Substitutions in a nanobody against an Actinomycetes transcriptional regulator

The target is a transcriptional regulator from Actinomycetes, possibly a single domain of it.

Target sequence: MVSATVTECTPQACRSLAADRALQAAELAGQPLEVVASLFRMAHAFMRQQHMEQAEQAAKSAVAVMAPRAKAPACPPEELSLLGAMNLVLAVINAREGNRAQTHEHIERARGIAARLGEDRNDFDTEFGPTNVEAHAVSTAVELGDAGLALEVAQDVDTSGLSPERQSRFLLDVARAHTQRRHVGEATAAILEAEALAPEQIQDHHLAREVIRDLIQLSGPRVPEALRDLAERSAVL

Starting nanobody, numbered sequentially rather than by an antibody scheme: QVQLQESGGGLVQPGGSLRLSCAASGSDSIPRIMGWYRQPPGKQREWVATIDLLGSIDYADSVKGRFAISRDNAKNTVYLQMNDLKPEDTAVYYCNAIKKTVSSWGQGTQVTVSS

Co-folded model of the target and the binder:
Amino acid sequence: MVSATVTECTPQACRSLAADRALQAAELAGQPLEVVASLFRMAHAFMRQQHMEQAEQAAKSAVAVMAPRAKAPACPPEELSLLGAMNLVLAVINAREGNRAQTHEHIERARGIAARLGEDRNDFDTEFGPTNVEAHAVSTAVELGDAGLALEVAQDVDTSGLSPERQSRFLLDVARAHTQRRHVGEATAAILEAEALAPEQIQDHHLAREVIRDLIQLSGPRVPEALRDLAERSAVL
Amino acid sequence: QVQLQESGGGLVQPGGSLRLSCAASGSDSIPRIMGWYRQPPGKQREWVATIDLLGSIDYADSVKGRFAISRDNAKNTVYLQMNDLKPEDTAVYYCNAIKKTVSSWGQGTQVTVSS
């Protein structure tokens, strides 16, 4: 998932993020959307800091408040976007923890919400919709080591409407999946295309450097010239 | 890109029925998800129903029990049977299809329920 914003967490909000208490108070005050949007930004900040338990609690509390509201016939698309985005946060967290079944469940919930939206949106910088859900399905499958599933899903995703940076990130995940399958040619082609779209996303990115290093090792003594040149541009030796 | 053509809208009295149709063309494969949405006068477009390729269906609570969505994959067409129509069902009804995460929308068909 590509985060659009980082929200600074106050010390009290971070320490007391039993997020269900904050959301319950906001619901009673009639202002839950702005609190949920803040929890979305805080969950991403927690994930960057490797505070996965706190990120998970924020996302679970937001889902608990928002899911009943989504049953209403006139539920605003902004609320659906937040609910969908929080399910994607939970999918990422569970994938990083190796929880395959829970990852799948959250992806399926997000798919249902995206189908109901009918299009990609950017409410509260969530960028939630059918395209982002499937991009997350690819990314979480790669994280779980399910390269075959990741590649199967990726074939059915059209990223042409995404920014070059987001297209590049999607192609990096495709390259990661091919690397797991030891498909050196396909992985190299994907990461070179990703670099062409957004060079800094590849040349300065830790995961991209890991892919490049793994592909060099898999190539043995005959490293393709294009891969060797990419390794030099990315300061991988 | 999928092209969508709605038909079947019109003027009907309260308690009446209409059947909307939406034919999809311009693609060599069937959209994974098709759906109906409506935009009441002066309001935002709202979801009505979706149906996936395997026949799984979801409805908005406001139409459940009165509306029925179906699809004919051989004709690449989705239908919305609307029964027991009420004045609040007055809206422009839009067909939607999602294929490979790309959304396509029809031009809409007017449904007016008035006494």
């Amino acid at each position: 998932m590509v985060s659009a914003t980082v929200t600074e967490c106050t010390p009290q909000a971070c320490r007391s993020l039993a997020a269900d208490r904050a959301l319950q108070a906001a619901e009673l005050a009639g202002q839950p959307l702005e609190v949920v949007a803040s929890l979305f930004r805080m969950a991403h900040a927690f994930m960057r800091q490797q505070h996965m338990e706190q990120a998970e609690q924020a996302a679970k509390s937001a889902v608990a408040v928002m899911a009943p509201r989504a049953k209403a016939p006139a539920c605003p698309p902004e609320e659906l976007s937040l609910l969908g985005a929080m399910n994607l946060v939970l999918a990422v967290i569970n994938a990083r923890e190796g929880n395959r079944a829970q990852t799948h469940e959250h992806i399926e919930r997000a798919r249902g919400i995206a189908a109901r939206l009918g299009e990609d949106r950017n409410d509260f910088d969530t960028e939630f919709g059918p395209t982002n859900v499937e991009a997350h399905a690819v990314s979480t499958a790669v994280e779980l080591g399910d390269a075959g599933l990741a590649l199967e899903v990726a074939q059915d995703v059209d990223t042409s409407g995404l920014s070059p940076e987001r297209q590049s990130r999607f192609l990096l995940d495709v390259a990661r999946a091919h690397t797991q399958r030891r498909h050196v040619g396909e992985a190299t082609a994907a990461i070179l295309e990703a670099e062409a779209l957004a060079p800094e996303q590849i040349q300065d990115h830790h995961l991209a450097r890991e892919v490049i290093r793994d592909l060099i090792q898999l190539s043995g003594p005959r490293v393709p010239e294009a891969l060797r040149d990419l390794a030099e541009r990315s300061a991988v030796l | 890109q999928v092209q969508l053509q709605e038909s079947g809208g019109g003027l009907v009295q309260p308690g009446g029925s209409l059947r909307l149709s939406c034919a999809a063309s311009g693609s060599d494969s069937i959209p994974r998800i098709m759906g109906w949405y409506r935009q009441p006068p002066g309001k935002q477009r709202e979801w009505v129903a979706t149906i996936d390729l395997l026949g799984s269906i979801d409805y908005a609570d406001s139409v459940k029990g009165r509306f029925a969505i179906s699809r004919d994959n051989a004709k690449n067409t989705v239908y919305l049977q609307m029964n027991d129509l009420k004045p609040e069902d007055t809206a422009v009804y839009y067909c939607n299809a999602i294929k490979k995460t790309v959304s396509s929308w029809g031009q809409g068909t007017q449904v007016t329920v008035s006494s």

Every structure here is modeled, and every verdict on binding is a prediction, not a measurement.

Round 1 makes the substitution T101G in the binder's CDR3. T101 rests against target residues P130, T131, E134 and V157, and hydrogen-bonds to T131 and the backbone of D158. Modeling suggests that, upon T101G, the binder loses much of its affinity. The variant cannot be placed reliably on the target. Glycine has no side chain and loosens the backbone, so the loop probably loses both packing and shape. The starting design remains the incumbent, the best so far and the basis for the next round.

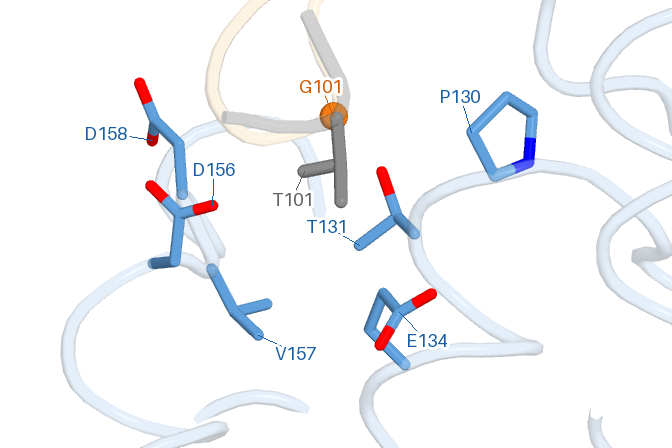
T101G laid onto the incumbent's pose near target P130, T131, E134 and D158, with the old side chain gray, the new residue orange and target residues blue. Only one of the repeated predictions is pictured each time, with dashes for its possible hydrogen bonds; the text follows the consensus of the predictions, so the two can differ.

Round 2 combines T101R with S103Y. Binder T101 occupies the patch around target P130, while S103, also in CDR3, hydrogen-bonds to the backbone of target G118 and touches E119. Predicted binding under this pair is severely impaired, and no dependable pose emerges. Both new side chains are much larger and may crowd the interface, but their effects cannot be separated.

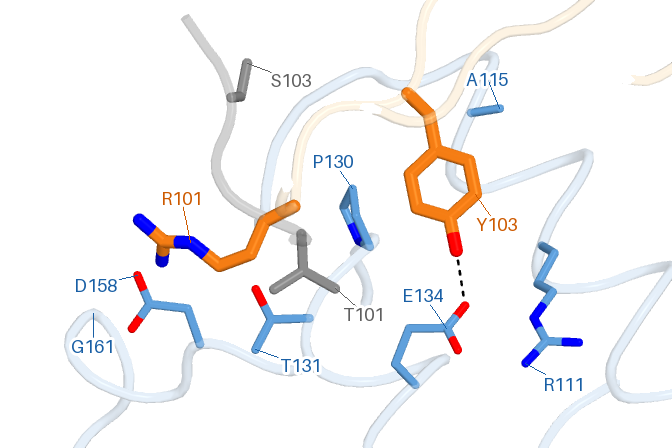
T101R and S103Y, with target R111, A115, P130, E134 and D158.

Round 3 tries K100H in CDR3. Binder K100 lies against target D156 and shares a main-chain hydrogen bond with D158. With K100H applied, binding is expected to be sharply reduced. The modeled arrangement is uncertain. Histidine is shorter than lysine and mostly uncharged, which plausibly makes it a poorer partner for this acidic stretch.

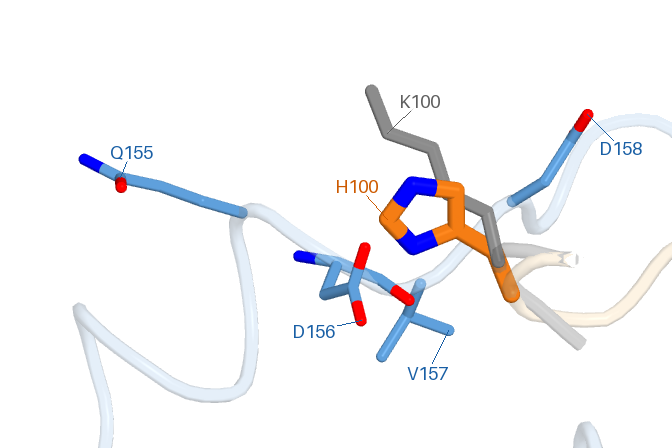
K100H laid onto the incumbent's pose, beside target Q155, D156, V157 and D158.

Round 4 pairs T50G with S103G. Binder T50, in CDR2, only grazes target A115, and S103 meets target G118 and E119. As I read the prediction, the pair is a large loss for binding. There is no trustworthy pose to inspect. The glycines may make the binding surface too flexible, though either one could be responsible.

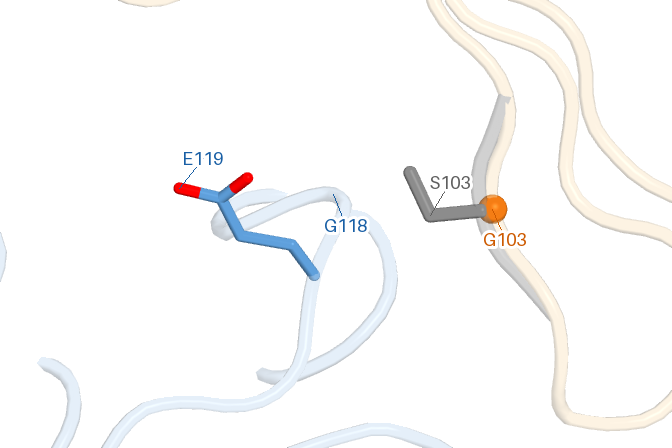
S103G laid onto the incumbent's pose, beside target G118 and E119.

Round 5 tests T101I, replacing the threonine that hydrogen-bonds to target T131 and D158. Modeling suggests that the binder loses a great deal of affinity, and its position on the target becomes unclear. Isoleucine keeps threonine's branched shape but is larger and lacks the hydroxyl. In these surroundings, the extra hydrocarbon apparently does not make up for the polar group.

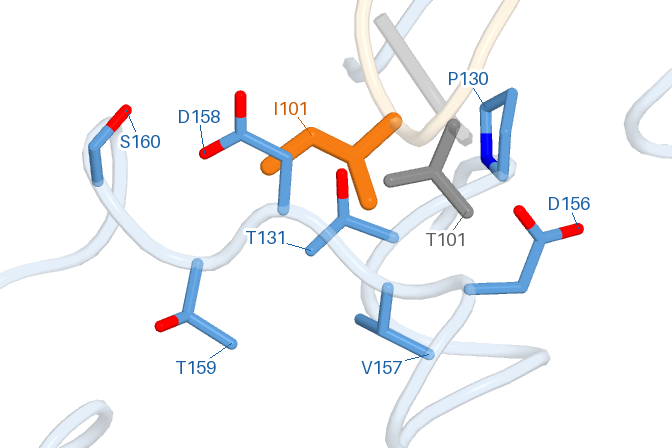
T101I laid onto the incumbent's pose, near target P130, T131, V157 and D158.

Round 6 makes T101F, at the same site against target P130, T131 and E134. Computed binding under T101F is strongly impaired. No convincing complex results, so I can only infer that a rigid aromatic ring is too bulky for the space threonine fills.

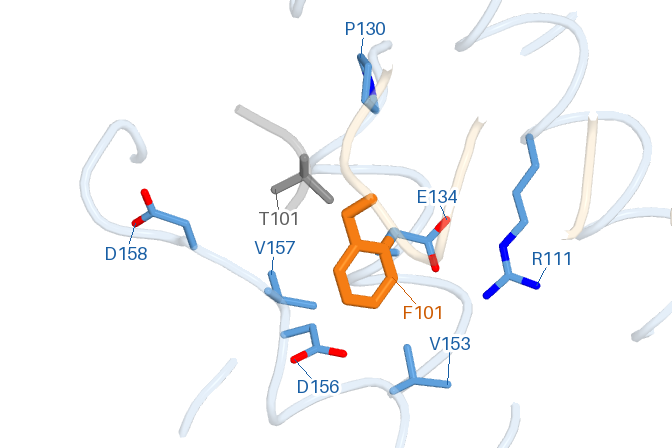
T101F, with target R111, P130, E134, V157 and D158.

Round 7 brings N96R and I98S into CDR3. Binder N96 hydrogen-bonds to the backbone of target G118, and I98 leans on target G118 and P130. With both applied, binding is predicted to be reduced, though less drastically than in the preceding rounds.

The binder shifts. Its R96 hydrogen-bonds to the backbone of target A115 and R116, while S98 merely brushes A115. Binder R32 gains a salt bridge to target E108 and contact with R111, but binder D52 comes close to the like-charged E108. Hydrogen bonds disappear from binder Y37, K100 and T101 to target A115, D158 and T131, respectively. The new polar contacts seem not to repay these losses and the missing hydrophobic bulk at 98, although neither substitution can be blamed alone.

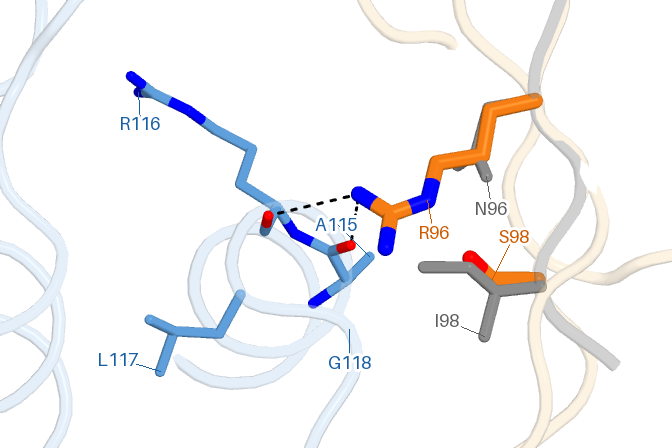
N96R and I98S, with the old binder laid onto the new pose, near target A115, R116, L117 and G118.

Round 8 tries T101Q, exchanging the polar side chain that meets target T131 and D158 for another polar one. The way I see it, T101Q is a heavy predicted loss for binding. The model leaves the pose unresolved. Polarity alone appears insufficient here, perhaps because glutamine carries its hydrogen-bonding group too far from the backbone.

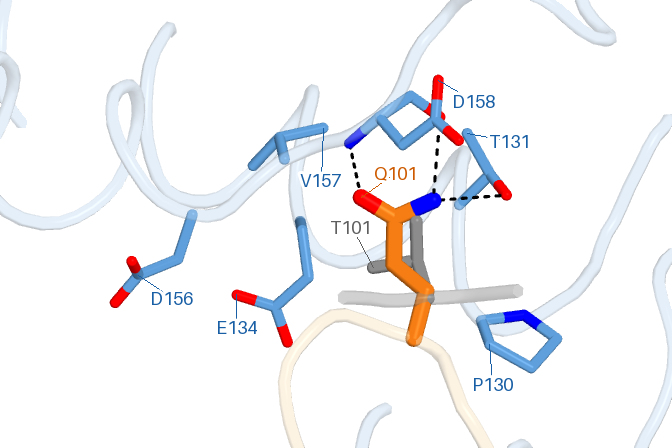
T101Q, with target P130, T131, E134 and D158.

Round 9 makes T50I, at the binder residue that lightly touches target A115. Modeling suggests that affinity falls steeply, and no reliable pose is found. So faint a contact does not explain so large an effect.

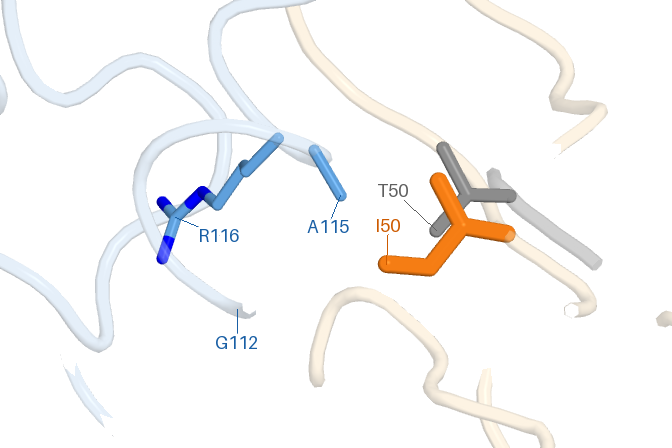
T50I, with target G112, A115 and R116.

Round 10 tests K100R, replacing the lysine beside target D156 and D158. Predicted binding under K100R is badly impaired, with no credible placement of the binder. Arginine keeps the positive charge, so charge cannot be the whole story. Taken with K100H, this suggests that lysine's slim, flexible shape matters. The starting design is still the incumbent.

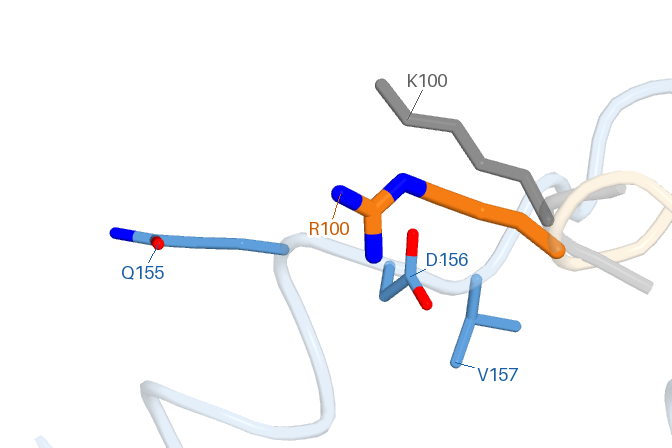
K100R laid onto the incumbent's pose, beside target Q155, D156 and V157.

Round 11 makes S103V, replacing the serine that hydrogen-bonds to target G118 and touches E119. With S103V applied, binding is predicted to be enhanced, and this variant becomes the incumbent.

V103 sits against target G118, and the binder moves. In its CDR1, R32 now touches target R111, and I33 reaches target R111 and G112. In exchange, binder Y37 and N96 lose their hydrogen bonds to the backbone of target A115 and G118, respectively, and binder I98 leaves G118. A glycine leaves the target's backbone exposed, and compact valine may cover it well. The gain could equally come from the broader CDR1 contact in the new pose.

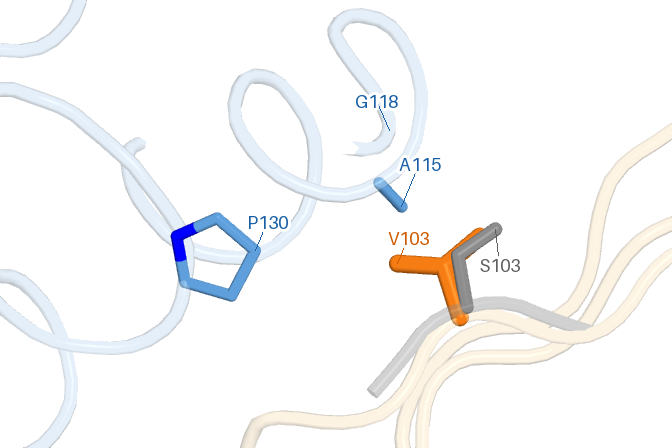
S103V, with the old binder laid onto the new pose, near target A115, G118 and P130.

Round 12 adds D52N and D58E to CDR2 of the new incumbent. Binder D52 sits near the like-charged target E108, and D58 forms a salt bridge with target K71. To my eye, the pair is a major loss for modeled binding, and it is dropped. The pose is too uncertain to read. Asparagine should ease the repulsion, but the longer glutamate may upset the salt bridge, or D52 may help shape its own loop. This round cannot tell which.

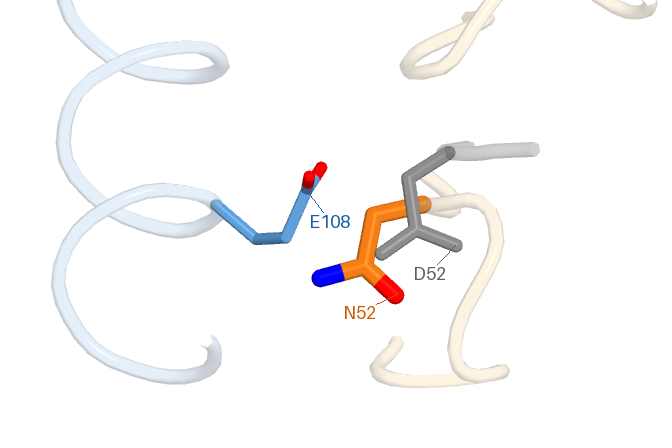
D52N, with target E108.

Round 13 combines I33D with T101V. Binder I33 lies against target R111, G112 and A115. In the incumbent's shifted pose, T101 touches target P130, T131 and E134 without its earlier hydrogen bonds. Modeling suggests that the binder loses much of its affinity, so neither substitution is kept. No well-defined complex appears. Pressing a carboxylate against glycine and alanine is probably costly because it must shed water, but V101 may also contribute.

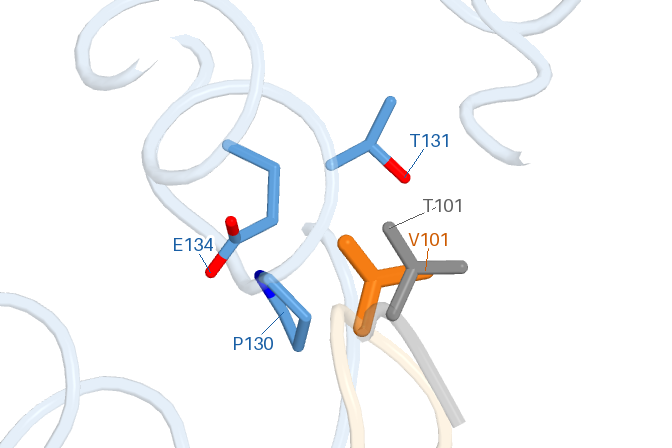
T101V laid onto the incumbent's pose, near target P130, T131 and E134.

Round 14 repeats T101I, now with V103 present and the threonine resting on target P130, T131 and E134. Computed binding under T101I is again greatly impaired, and the incumbent stands. I101 touches the same target residues that threonine does, so the contacts do not account for the drop.

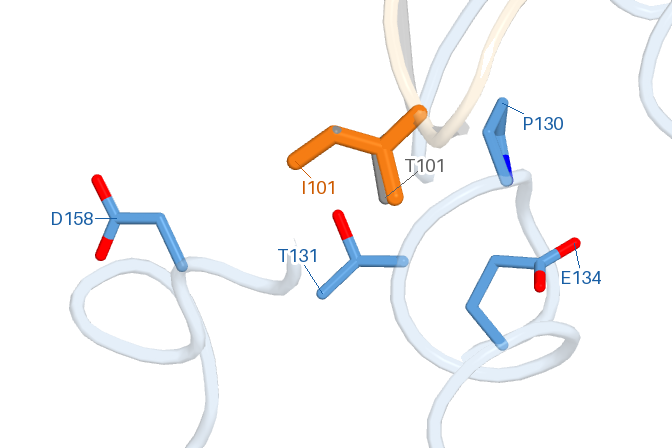
T101I, with target P130, T131, E134 and D158.

Round 15 applies I98L together with T101I. Binder I98 contacts target A115 and P130, and T101 contacts target P130, T131 and E134. With both applied, binding is predicted to be greatly enhanced, and the variant becomes the incumbent.

L98 retains target A115 and P130 and also reaches R111. I101 keeps threonine's contacts and extends to target V157 and D158. This variant differs from that of round 14 only by I98L, so leucine makes the difference when I101 is present. Leucine branches farther from the backbone than isoleucine, which may let CDR3 settle so that both side chains fit around target P130. Because I98L is never tried with T101, we cannot say whether I101 adds to the gain or is merely tolerated.

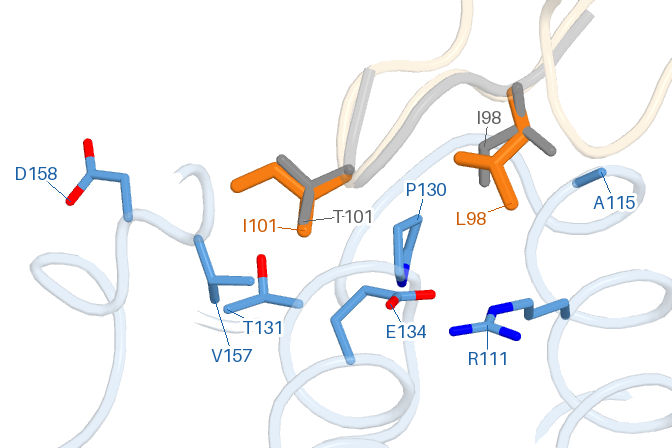
I98L and T101I, with target R111, A115, P130, E134, V157 and D158.

The best design overall carries I98L, T101I and S103V. It is predicted to bind far better than the starting nanobody, and its interface is modeled with confidence.

Final sequence: QVQLQESGGGLVQPGGSLRLSCAASGSDSIPRIMGWYRQPPGKQREWVATIDLLGSIDYADSVKGRFAISRDNAKNTVYLQMNDLKPEDTAVYYCNALKKIVVSWGQGTQVTVSS

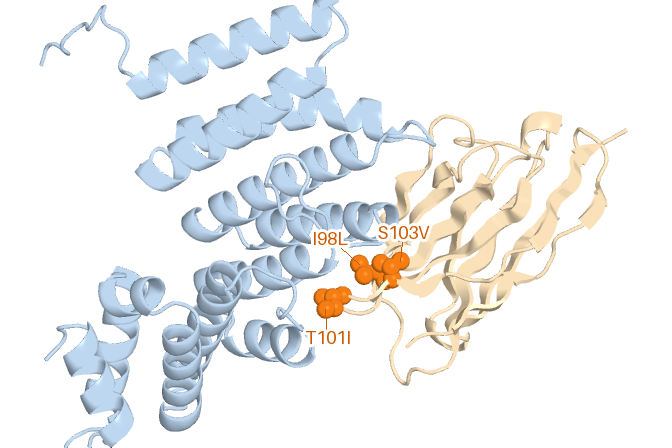
The whole final complex, with the target pale blue, the binder pale orange and the side chains changed by I98L, T101I and S103V as orange spheres.

Against this target, the predictions favor a CDR3 with medium-sized aliphatic side chains in a particular combination. Leucine at binder position 98 spans target R111, A115 and P130, and valine at 103 covers the target loop at G118. Isoleucine at 101 lies between the target's helical P130, T131 and E134 and its loop residues V157 and D158, but it is favored only alongside L98. Without that leucine, every design that replaces T101 fares worse. At binder position 100, lysine is preferred over histidine or arginine, and in the final model it forms a salt bridge with target D156.

Around this core, the favored design keeps a hydrophobic I33 against the target helix at R111, G112 and A115, and a hydrogen bond from binder N96 to the backbone of A115. Salt bridges join binder R32 to target E108 and binder D58 to target K71. The framework also takes part, with Y37 and W47 against target R116, and E46, W47, A60 and D61 around target K71 and P73. None of these supporting positions is tested alone.

The predictions disfavor glycine, long polar side chains or an aromatic ring at binder position 101, and isoleucine at 50. On the weaker evidence of paired substitutions, they also discourage aspartate at 33, arginine at 96 with serine at 98, glycine at 50, glycine or tyrosine at 103, and D52N with D58E. Even conservative substitutions can move predicted binding a long way here, so each is best judged together with its neighbors.